Variants of a minibinder against a Streptomyces acyl carrier protein

The binder covered a mostly helical face of its target, a Streptomyces acyl carrier protein, where a patch of methionine, isoleucine, leucine and phenylalanine side chains was bordered by polar and acidic residues. All structures and binding outcomes here came from computation, not measurement.

Target sequence: MSDVSADFAARQESLRRNWCALLGVEEPAPEQNFFELGGDSMAAMELISRVHGETGCELPLDVLFTDGSLGELESAMR

Starting binder, 72 residues: SIIPEIERFLRRFEERGEDIAEEEARKQARRARAGEISVEEGDRLATRERNRLDKAYVDAQEHLERKRAEAQ

The two are predicted to dock like this:
């Protein structure tokens, strides 16, 4: 059983890596917005699917499609 | 395999997609009534969100079909 802090770190790492890869940015930043960076429907599905596949964490559709910021998605994974 | 993940995504959309779109439309209507944006801008934002959600669902269905065909 992983400790909660290690689980969050793994979830955050997975989110950040896939975010950067799918949106074509070099560094993650909490103010970055998925749709403003050119994220489309396929990228949204891929992001949610990859993070869940790697960590078991379900990124909330509500947060992604209403807010869209990396920071809010990270907060949702705590 | 990615197929179960795409199926999970679609199921979540079937469960939540319409509610998310309706919640956004209500939010933008409240902003318009409060004078923060025009009625026209509120309608535009709500329509944009609905279009994003609809496209995400259709694209995921097409992606699933493609992945299933690749697995045959």
């Amino acid at each position: 059983m992983s400790d909660v802090s290690a689980d969050f770190a793994a979830r955050q790492e997975s989110l950040r890596r896939n975010w950067c890869a799918l949106l074509g940015v070099e560094e993650p930043a909490p103010e970055q917005n998925f749709f403003e960076l050119g994220g489309d429907s396929m990228a949204a599905m891929e992001l949610i699917s990859r993070v869940h596949g790697e960590t078991g964490c379900e990124l909330p559709l509500d947060v992604l499609f209403t807010d869209g910021s990396l920071g809010e998605l990270e907060s949702a994974m705590r | 395999s990615i197929i179960p993940e795409i199926e999970r995504f679609l199921r979540r959309f079937e469960e939540r997609g319409e509610d998310i779109a309706e919640e956004e439309a209500r939010k933008q209507a409240r902003r318009a009534r409060a004078g923060e944006i025009s009625v026209e801008e509120g309608d535009r934002l709500a329509t944009r969100e609905r279009n994003r959600l609809d496209k995400a669902y259709v694209d995921a269905q097409e992606h699933l079909e493609r992945k299933r065909a690749e697995a045959q």

On binder helix 1, Phe9 lay against target Met45, Ile48 and Leu61, and Phe13 against target Leu61 and Phe65. Binder Glu5, Arg8, Arg12 and Arg16 met the polar border formed by target His52, Glu58 and Asp62. On helix 2, Glu49, Arg52, Leu53 and Ala56 gathered around target Phe65, while Asp59 and His63 rested on target Met42. Each variant was built on and compared with the parent sequence, meaning the best binder up to that point.

Variant 1. Arg52Phe+Ala56Gln was placed about level with the parent sequence in predicted binding. The binder adopted a different pose, with position 52 moving from target Phe35 and Phe65 to target Ile48, His52 and Glu58. Position 56 left target Ser41 and Phe65 for Ile48, Leu61 and a hydrogen bond to Glu58. The tie therefore said little about how these side chains suited the original site, and neither was kept.

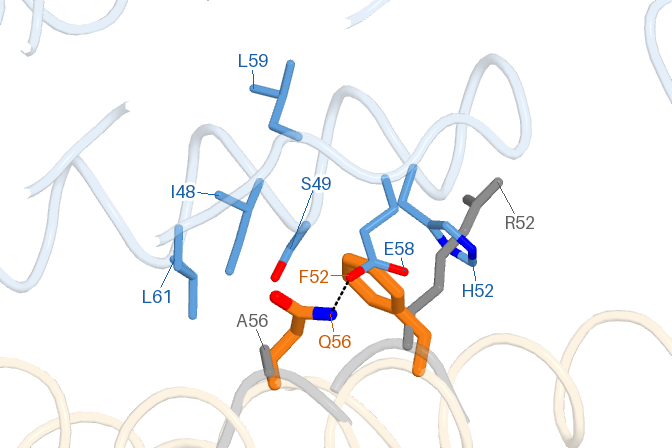
Arg52Phe+Ala56Gln near target Ile48, His52, Glu58 and Leu61, with the old binder laid onto the new pose, old side chains gray, new ones orange and target residues blue. Each close-up shows one of several predicted models, with close polar atoms joined by dashes; the description keeps to bonds found in a majority of the models.

Variant 2. With Arg12Met+Phe13Leu+Arg52Trp, the modelled association deteriorated sharply. In the parent, these positions had together covered target Phe35, Glu58, Leu61 and Phe65. The variant could not be placed reliably on the target, so the damage could not be traced to one mutation, and all were dropped.

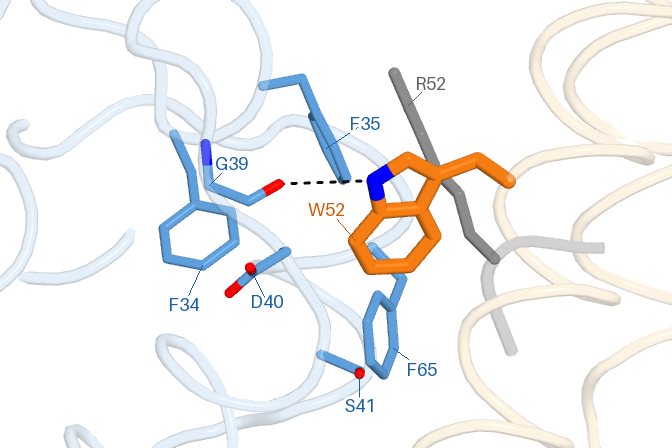
Arg52Trp, shown with target Phe35, Ser41 and Phe65.

Variant 3. In the predicted complex, Arg12Leu+Glu24Asp bound about as favorably as the parent sequence. Leu12 still touched target Glu58 but lacked the arginine's contact with Leu61, and either acid at position 24 only grazed target Thr66. A positive charge at position 12 appeared dispensable. The parent was unchanged.

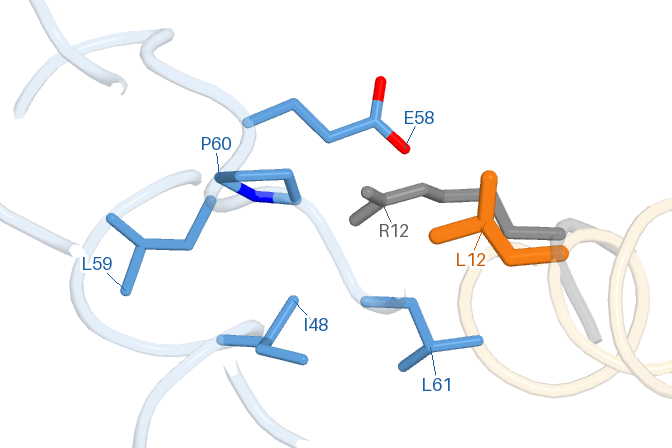
Arg12Leu beside target Glu58 and Leu61.

Variant 4. The computed binding of Glu5Thr+Asp59Gln fell far short of the parent sequence. Glu5 had hydrogen-bonded to target His52, and Asp59 had rested on target Ser41 and Met42. No dependable pose emerged to explain the loss, and the pair was discarded.

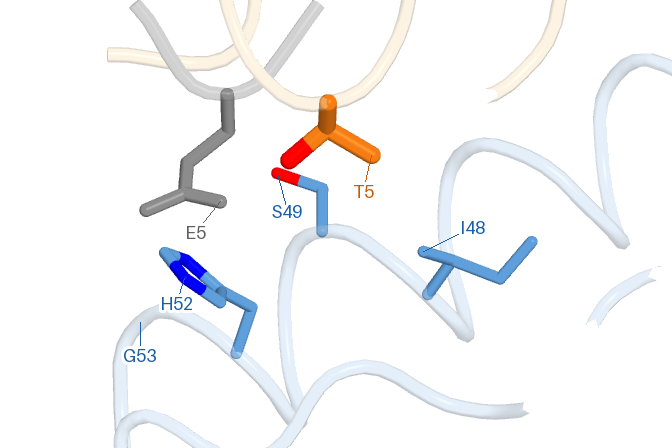
Glu5Thr, shown with target Ser49 and His52.

Variant 5. Prediction placed Glu49Thr far above the parent sequence. Where the glutamate had leaned on target Phe65, threonine hydrogen-bonded to that residue's backbone. A short, neutral side chain plausibly suited this spot better than a carboxylate beside an aromatic ring on an acidic protein. Elsewhere, binder Glu24 settled against target Thr66 and Asp59 gained a hydrogen bond to target Ser41, while Arg16 lost its salt bridge to target Asp62. The mutation was carried forward.

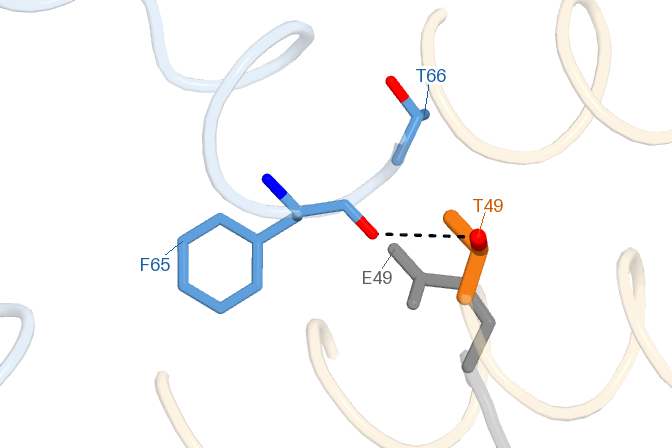
Glu49Thr next to target Phe65 and Thr66.

Variant 6. With Phe13Met+Glu24Asp, the predicted association improved. Met13 kept the contact with target Leu61 but not Phe65, and Asp24 stayed on target Thr66. Binder Glu5, Phe9 and Lys55 gained packing against target His52, Leu61 and Ser41, respectively, while Thr49 and Ala56 lost their hydrogen bonds. These mixed changes gave no clear explanation, and neither mutation could be credited alone. Both entered the parent sequence.

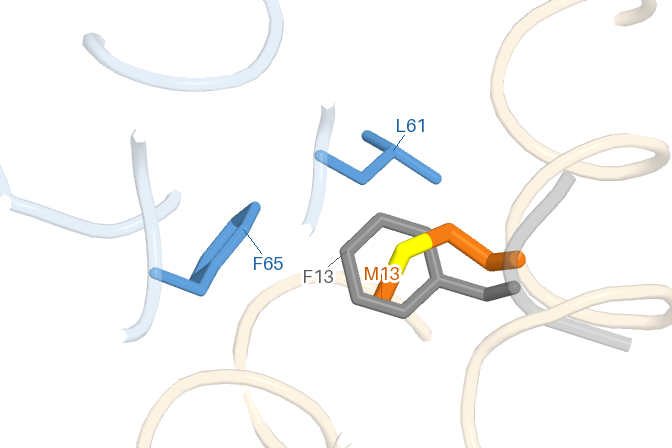
Phe13Met with target Leu61 and Phe65.

Variant 7. In the modelled complex, Arg12Lys bound about as well as the parent sequence. Lysine preserved the salt bridge to target Glu58 but gave up the arginine's contact with target Leu61 and its hydrogen bond to the target Leu59 backbone. Those extra interactions apparently counted for little. Arg12 stayed.

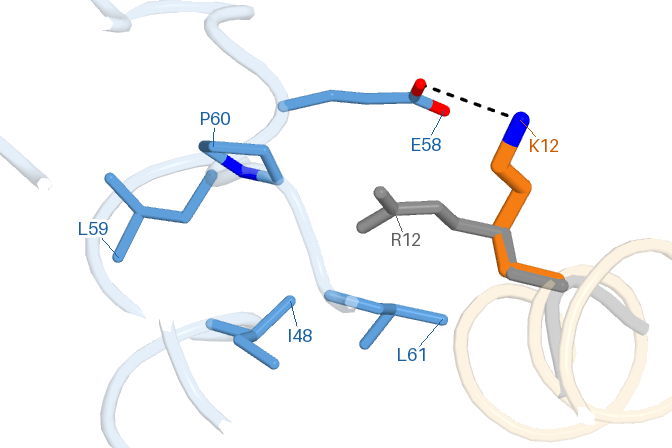
Arg12Lys near target Glu58, Leu59 and Leu61.

Variant 8. The predicted binding of Lys55Glu paralleled that of the parent sequence. Lysine had lain against target Ser41, which glutamate scarcely reached. Tolerance of a charge reversal suggested a peripheral position, and the mutation was not kept.

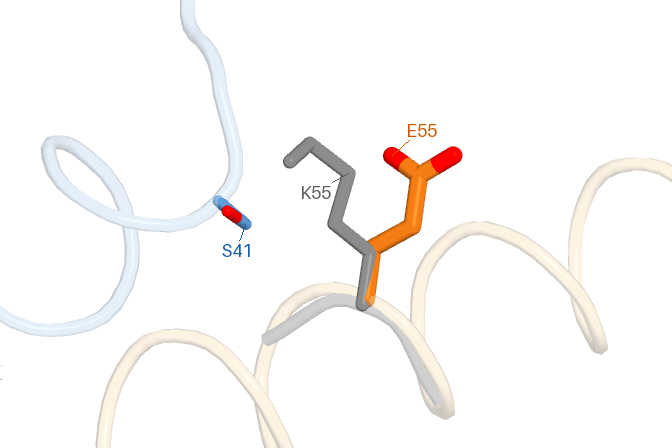
Lys55Glu beside target Ser41.

Variant 9. Arg8Pro+Ala56Asp ranked far below the parent sequence in computed binding. Arg8 had supplied a hydrogen bond to target His52 and a salt bridge to target Glu58, and Ala56 had fitted against target Ser41 and Phe65. The variant had no trustworthy pose. Proline may have disrupted helix 1, or aspartate may have forced a charge against the target's aromatic ring, but the effects were not separated. Both were rejected.

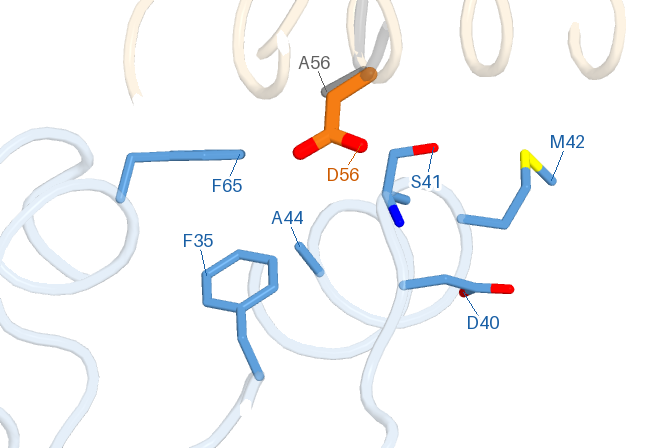
Ala56Asp near target Asp40, Ser41 and Phe65, with the variant laid onto the earlier design's pose.

Variant 10. With Phe9Val+Arg12Met, the modelled association weakened. Val9 reached only target Ile48, losing Met45 and Leu61. Met12 still lay along target Glu58 and Leu61 but could not make the arginine's polar bonds. Because position 12 had already tolerated leucine and lysine, the smaller side chain at position 9 was the likelier cause, though it was not tested alone. The parent was retained.

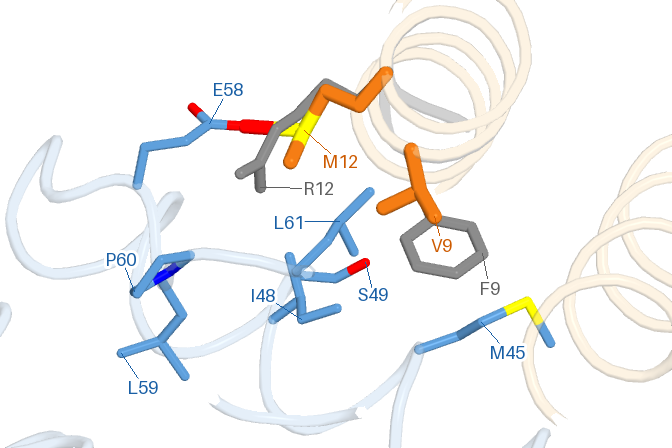
Phe9Val+Arg12Met with target Met45, Ile48, Glu58 and Leu61.

Variant 11. In the computed complex, Arg16Gln bound about as favorably as the parent sequence. The arginine by then only brushed target Asp62, and glutamine rested on target Leu61 instead. With no salt bridge left to lose, the exchange seemed to cost nothing, but it was not adopted.

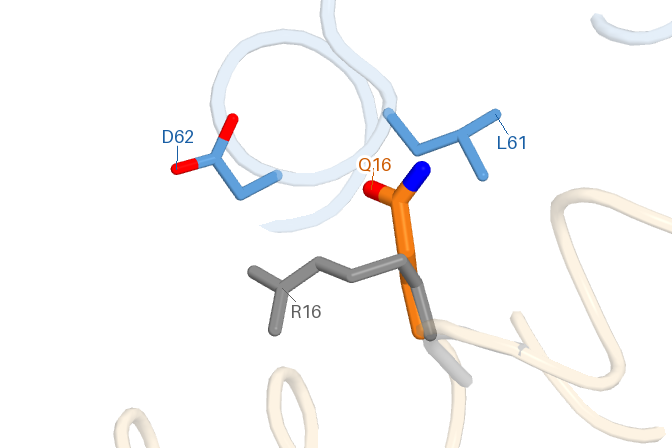
Arg16Gln near target Leu61 and Asp62.

Variant 12. Phe9Trp+Arg12Leu+Met13Leu outperformed the parent sequence in predicted binding. Trp9 kept the contacts with target Met45, Ile48 and Leu61, added Ala44 and Phe65, and hydrogen-bonded to target Ser41. Leu12 retained only target Leu61, and position 13 switched from target Leu61 to Phe65. The pose shifted, bringing binder Ile2, Ile6 and Arg16 onto target Met45, Met42 and Leu61, respectively, and drawing Glu5 away from target Ser49 and His52. A broad indole ring with a hydrogen-bond donor probably suited this serine-edged hydrophobic patch, although the leucines may also have helped. All three mutations were carried forward.

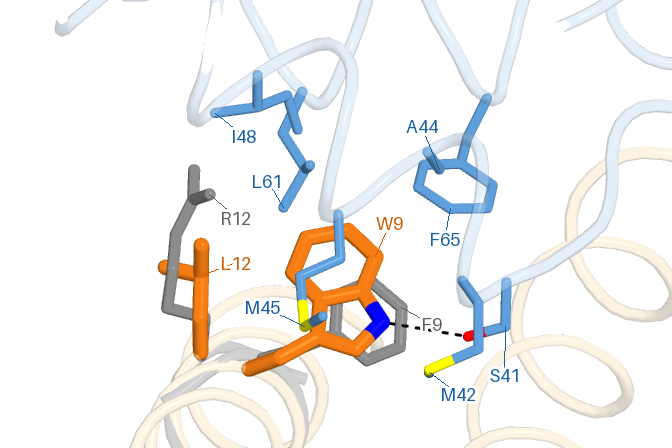
Phe9Trp+Arg12Leu with target Ser41, Met45, Ile48, Leu61 and Phe65, the old binder laid onto the new pose.

Variant 13. Prediction put Ile6Gln+Asp59Thr roughly level with the parent sequence. Gln6 kept target Met45 but lost Met42, while Thr59 sat against target Ser41, which the aspartate had only skimmed. New hydrogen bonds from binder Glu5 to target Ser49 and from binder Arg52 to the target Asp67 backbone may have offset the lost packing. Neither mutation was kept.

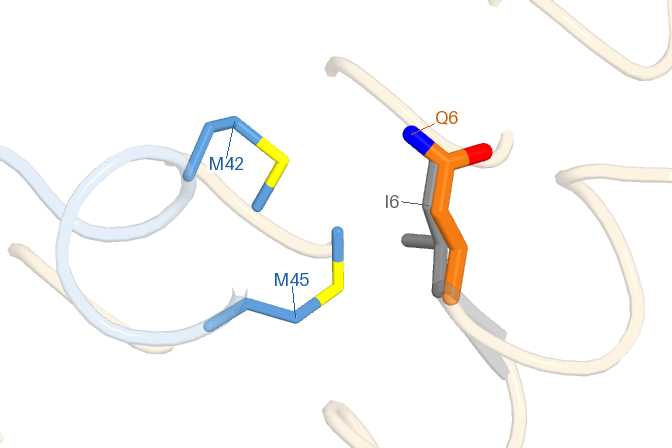
Ile6Gln beside target Met42 and Met45.

Variant 14. With Trp9Gln+Ala60Ser, the computed association deteriorated. Gln9 touched target Met45 and hydrogen-bonded to its backbone but lost the tryptophan's other partners. Position 60 hardly reached the target before or after. As the pose shifted, binder Ile2 and Ile6 left the target methionines and Arg8 returned to target His52 and Glu58. Loss of the indole was the probable cause, and the parent stood.

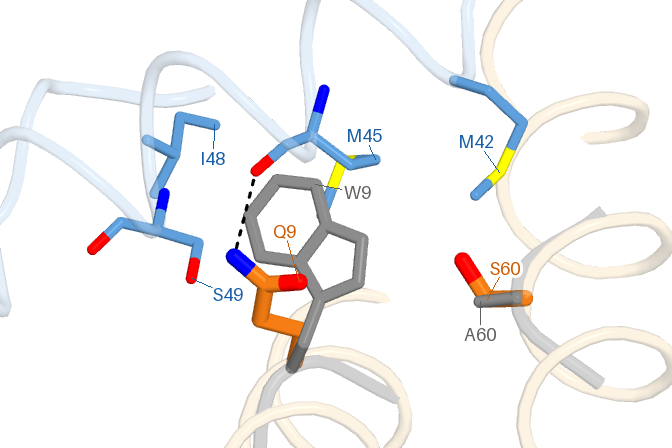
Trp9Gln+Ala60Ser near target Met42, Met45 and Ile48, with the old binder overlaid on the new pose.

Variant 15. In the predicted complex, Glu5Arg+Leu13Ile+Ile20Met bound about as well as the parent sequence. Glu5 had only grazed target Met45, whereas Arg5 lay against it, formed a salt bridge with target Glu46 and hydrogen-bonded to target Ser49. Ile13 lost the leucine's contact with target Phe65, and Met20 covered target Leu61 and Asp62 as isoleucine had. Gains and losses may have cancelled, and the set was not adopted.

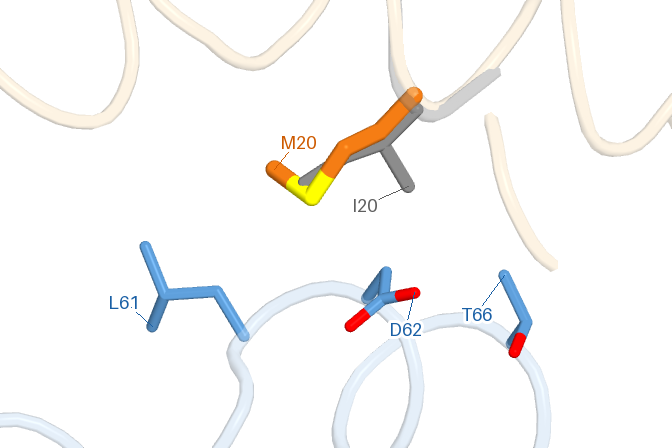
Ile20Met with target Leu61, Asp62 and Thr66.

Variant 16. Trp9Asn underperformed the parent sequence in modelled binding. Asn9 hydrogen-bonded to target Ser49 and the Met45 backbone, but packed only against Met45. The pose shifted, again lifting binder Ile2 and Ile6 off the target methionines and restoring the polar contacts of Arg8. This single mutation suggested that added polar bonds could not replace the indole's hydrophobic coverage. Trp9 stayed.

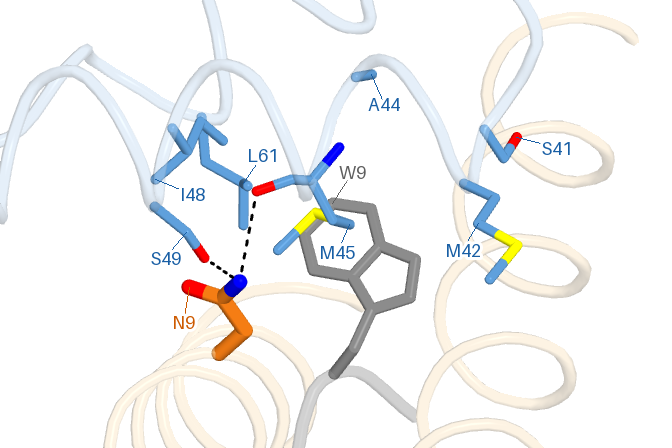
Trp9Asn near target Met45, Ile48 and Ser49, with the old binder laid onto the new pose.

Variant 17. Trp9Gly was placed far below the parent sequence in predicted binding. Of the tryptophan's contacts, only a faint touch on target Met45 remained. In the shifted pose, binder Ile2 and Ile6 lost target Met45 and Arg16 lost target Leu61, while Glu5, Arg8 and Leu12 met the polar border. Glycine presumably left the patch unfilled and may also have loosened helix 1. It was rejected.

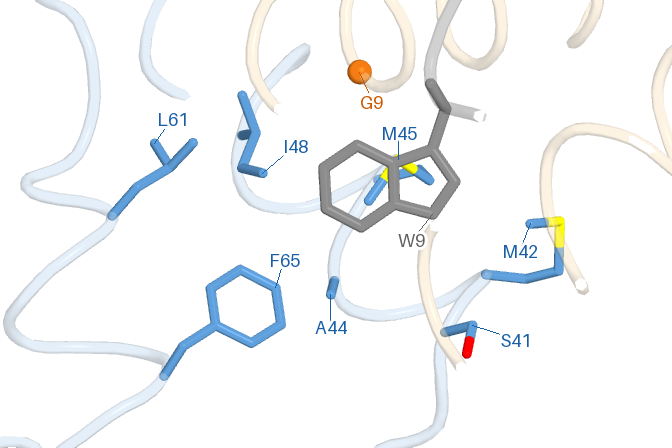
Trp9Gly with target Met45, Ile48, Leu61 and Phe65, the old binder overlaid on the new pose.

The best design overall was variant 12, which differed from the start by Phe9Trp+Arg12Leu+Phe13Leu+Glu24Asp+Glu49Thr. Its predicted binding was far better than that of the starting binder, and its interface was modelled with confidence.

Final sequence: SIIPEIERWLRLLEERGEDIAEEDARKQARRARAGEISVEEGDRLATRTRNRLDKAYVDAQEHLERKRAEAQ

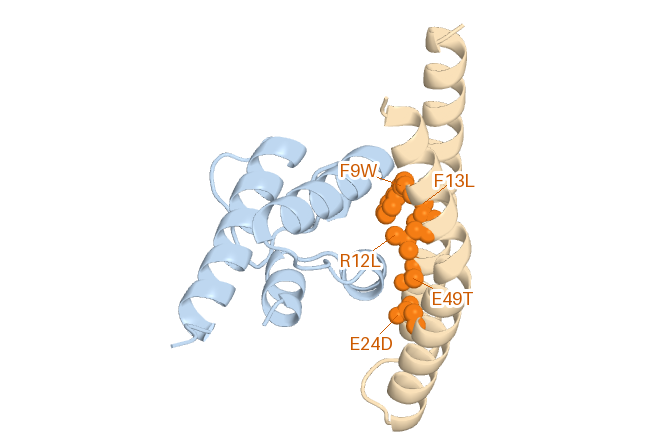
The whole final complex, with the target pale blue, the binder pale orange and the side chains that differ from the start as orange spheres.

Taken together, the predictions favored a large aromatic residue at binder position 9, with tryptophan spanning target Ala44, Met45, Ile48, Leu61 and Phe65 and bonding to Ser41. Aliphatic side chains surrounded it in the best design: Ile2 and Ile6 on the target methionines, Leu12 and Ile20 on target Leu61, and Leu13 and Leu53 on target Phe65. On helix 2, the predictions strongly favored short, neutral threonine over glutamate at position 49. The favored pose also kept binder Arg52 across target Phe35 and Phe65, bonded to the nearby backbone, and a small Ala56 beside target Ser41. Binder positions 12, 16 and 55 were permissive and did not need a positive charge.

The predictions argued against small or polar residues at position 9, even when polar bonds formed elsewhere in exchange. Proline at position 8 and aspartate at position 56 also looked worth avoiding, though they were only tried together, as did the combinations Glu5Thr+Asp59Gln and Arg12Met+Phe13Leu+Arg52Trp.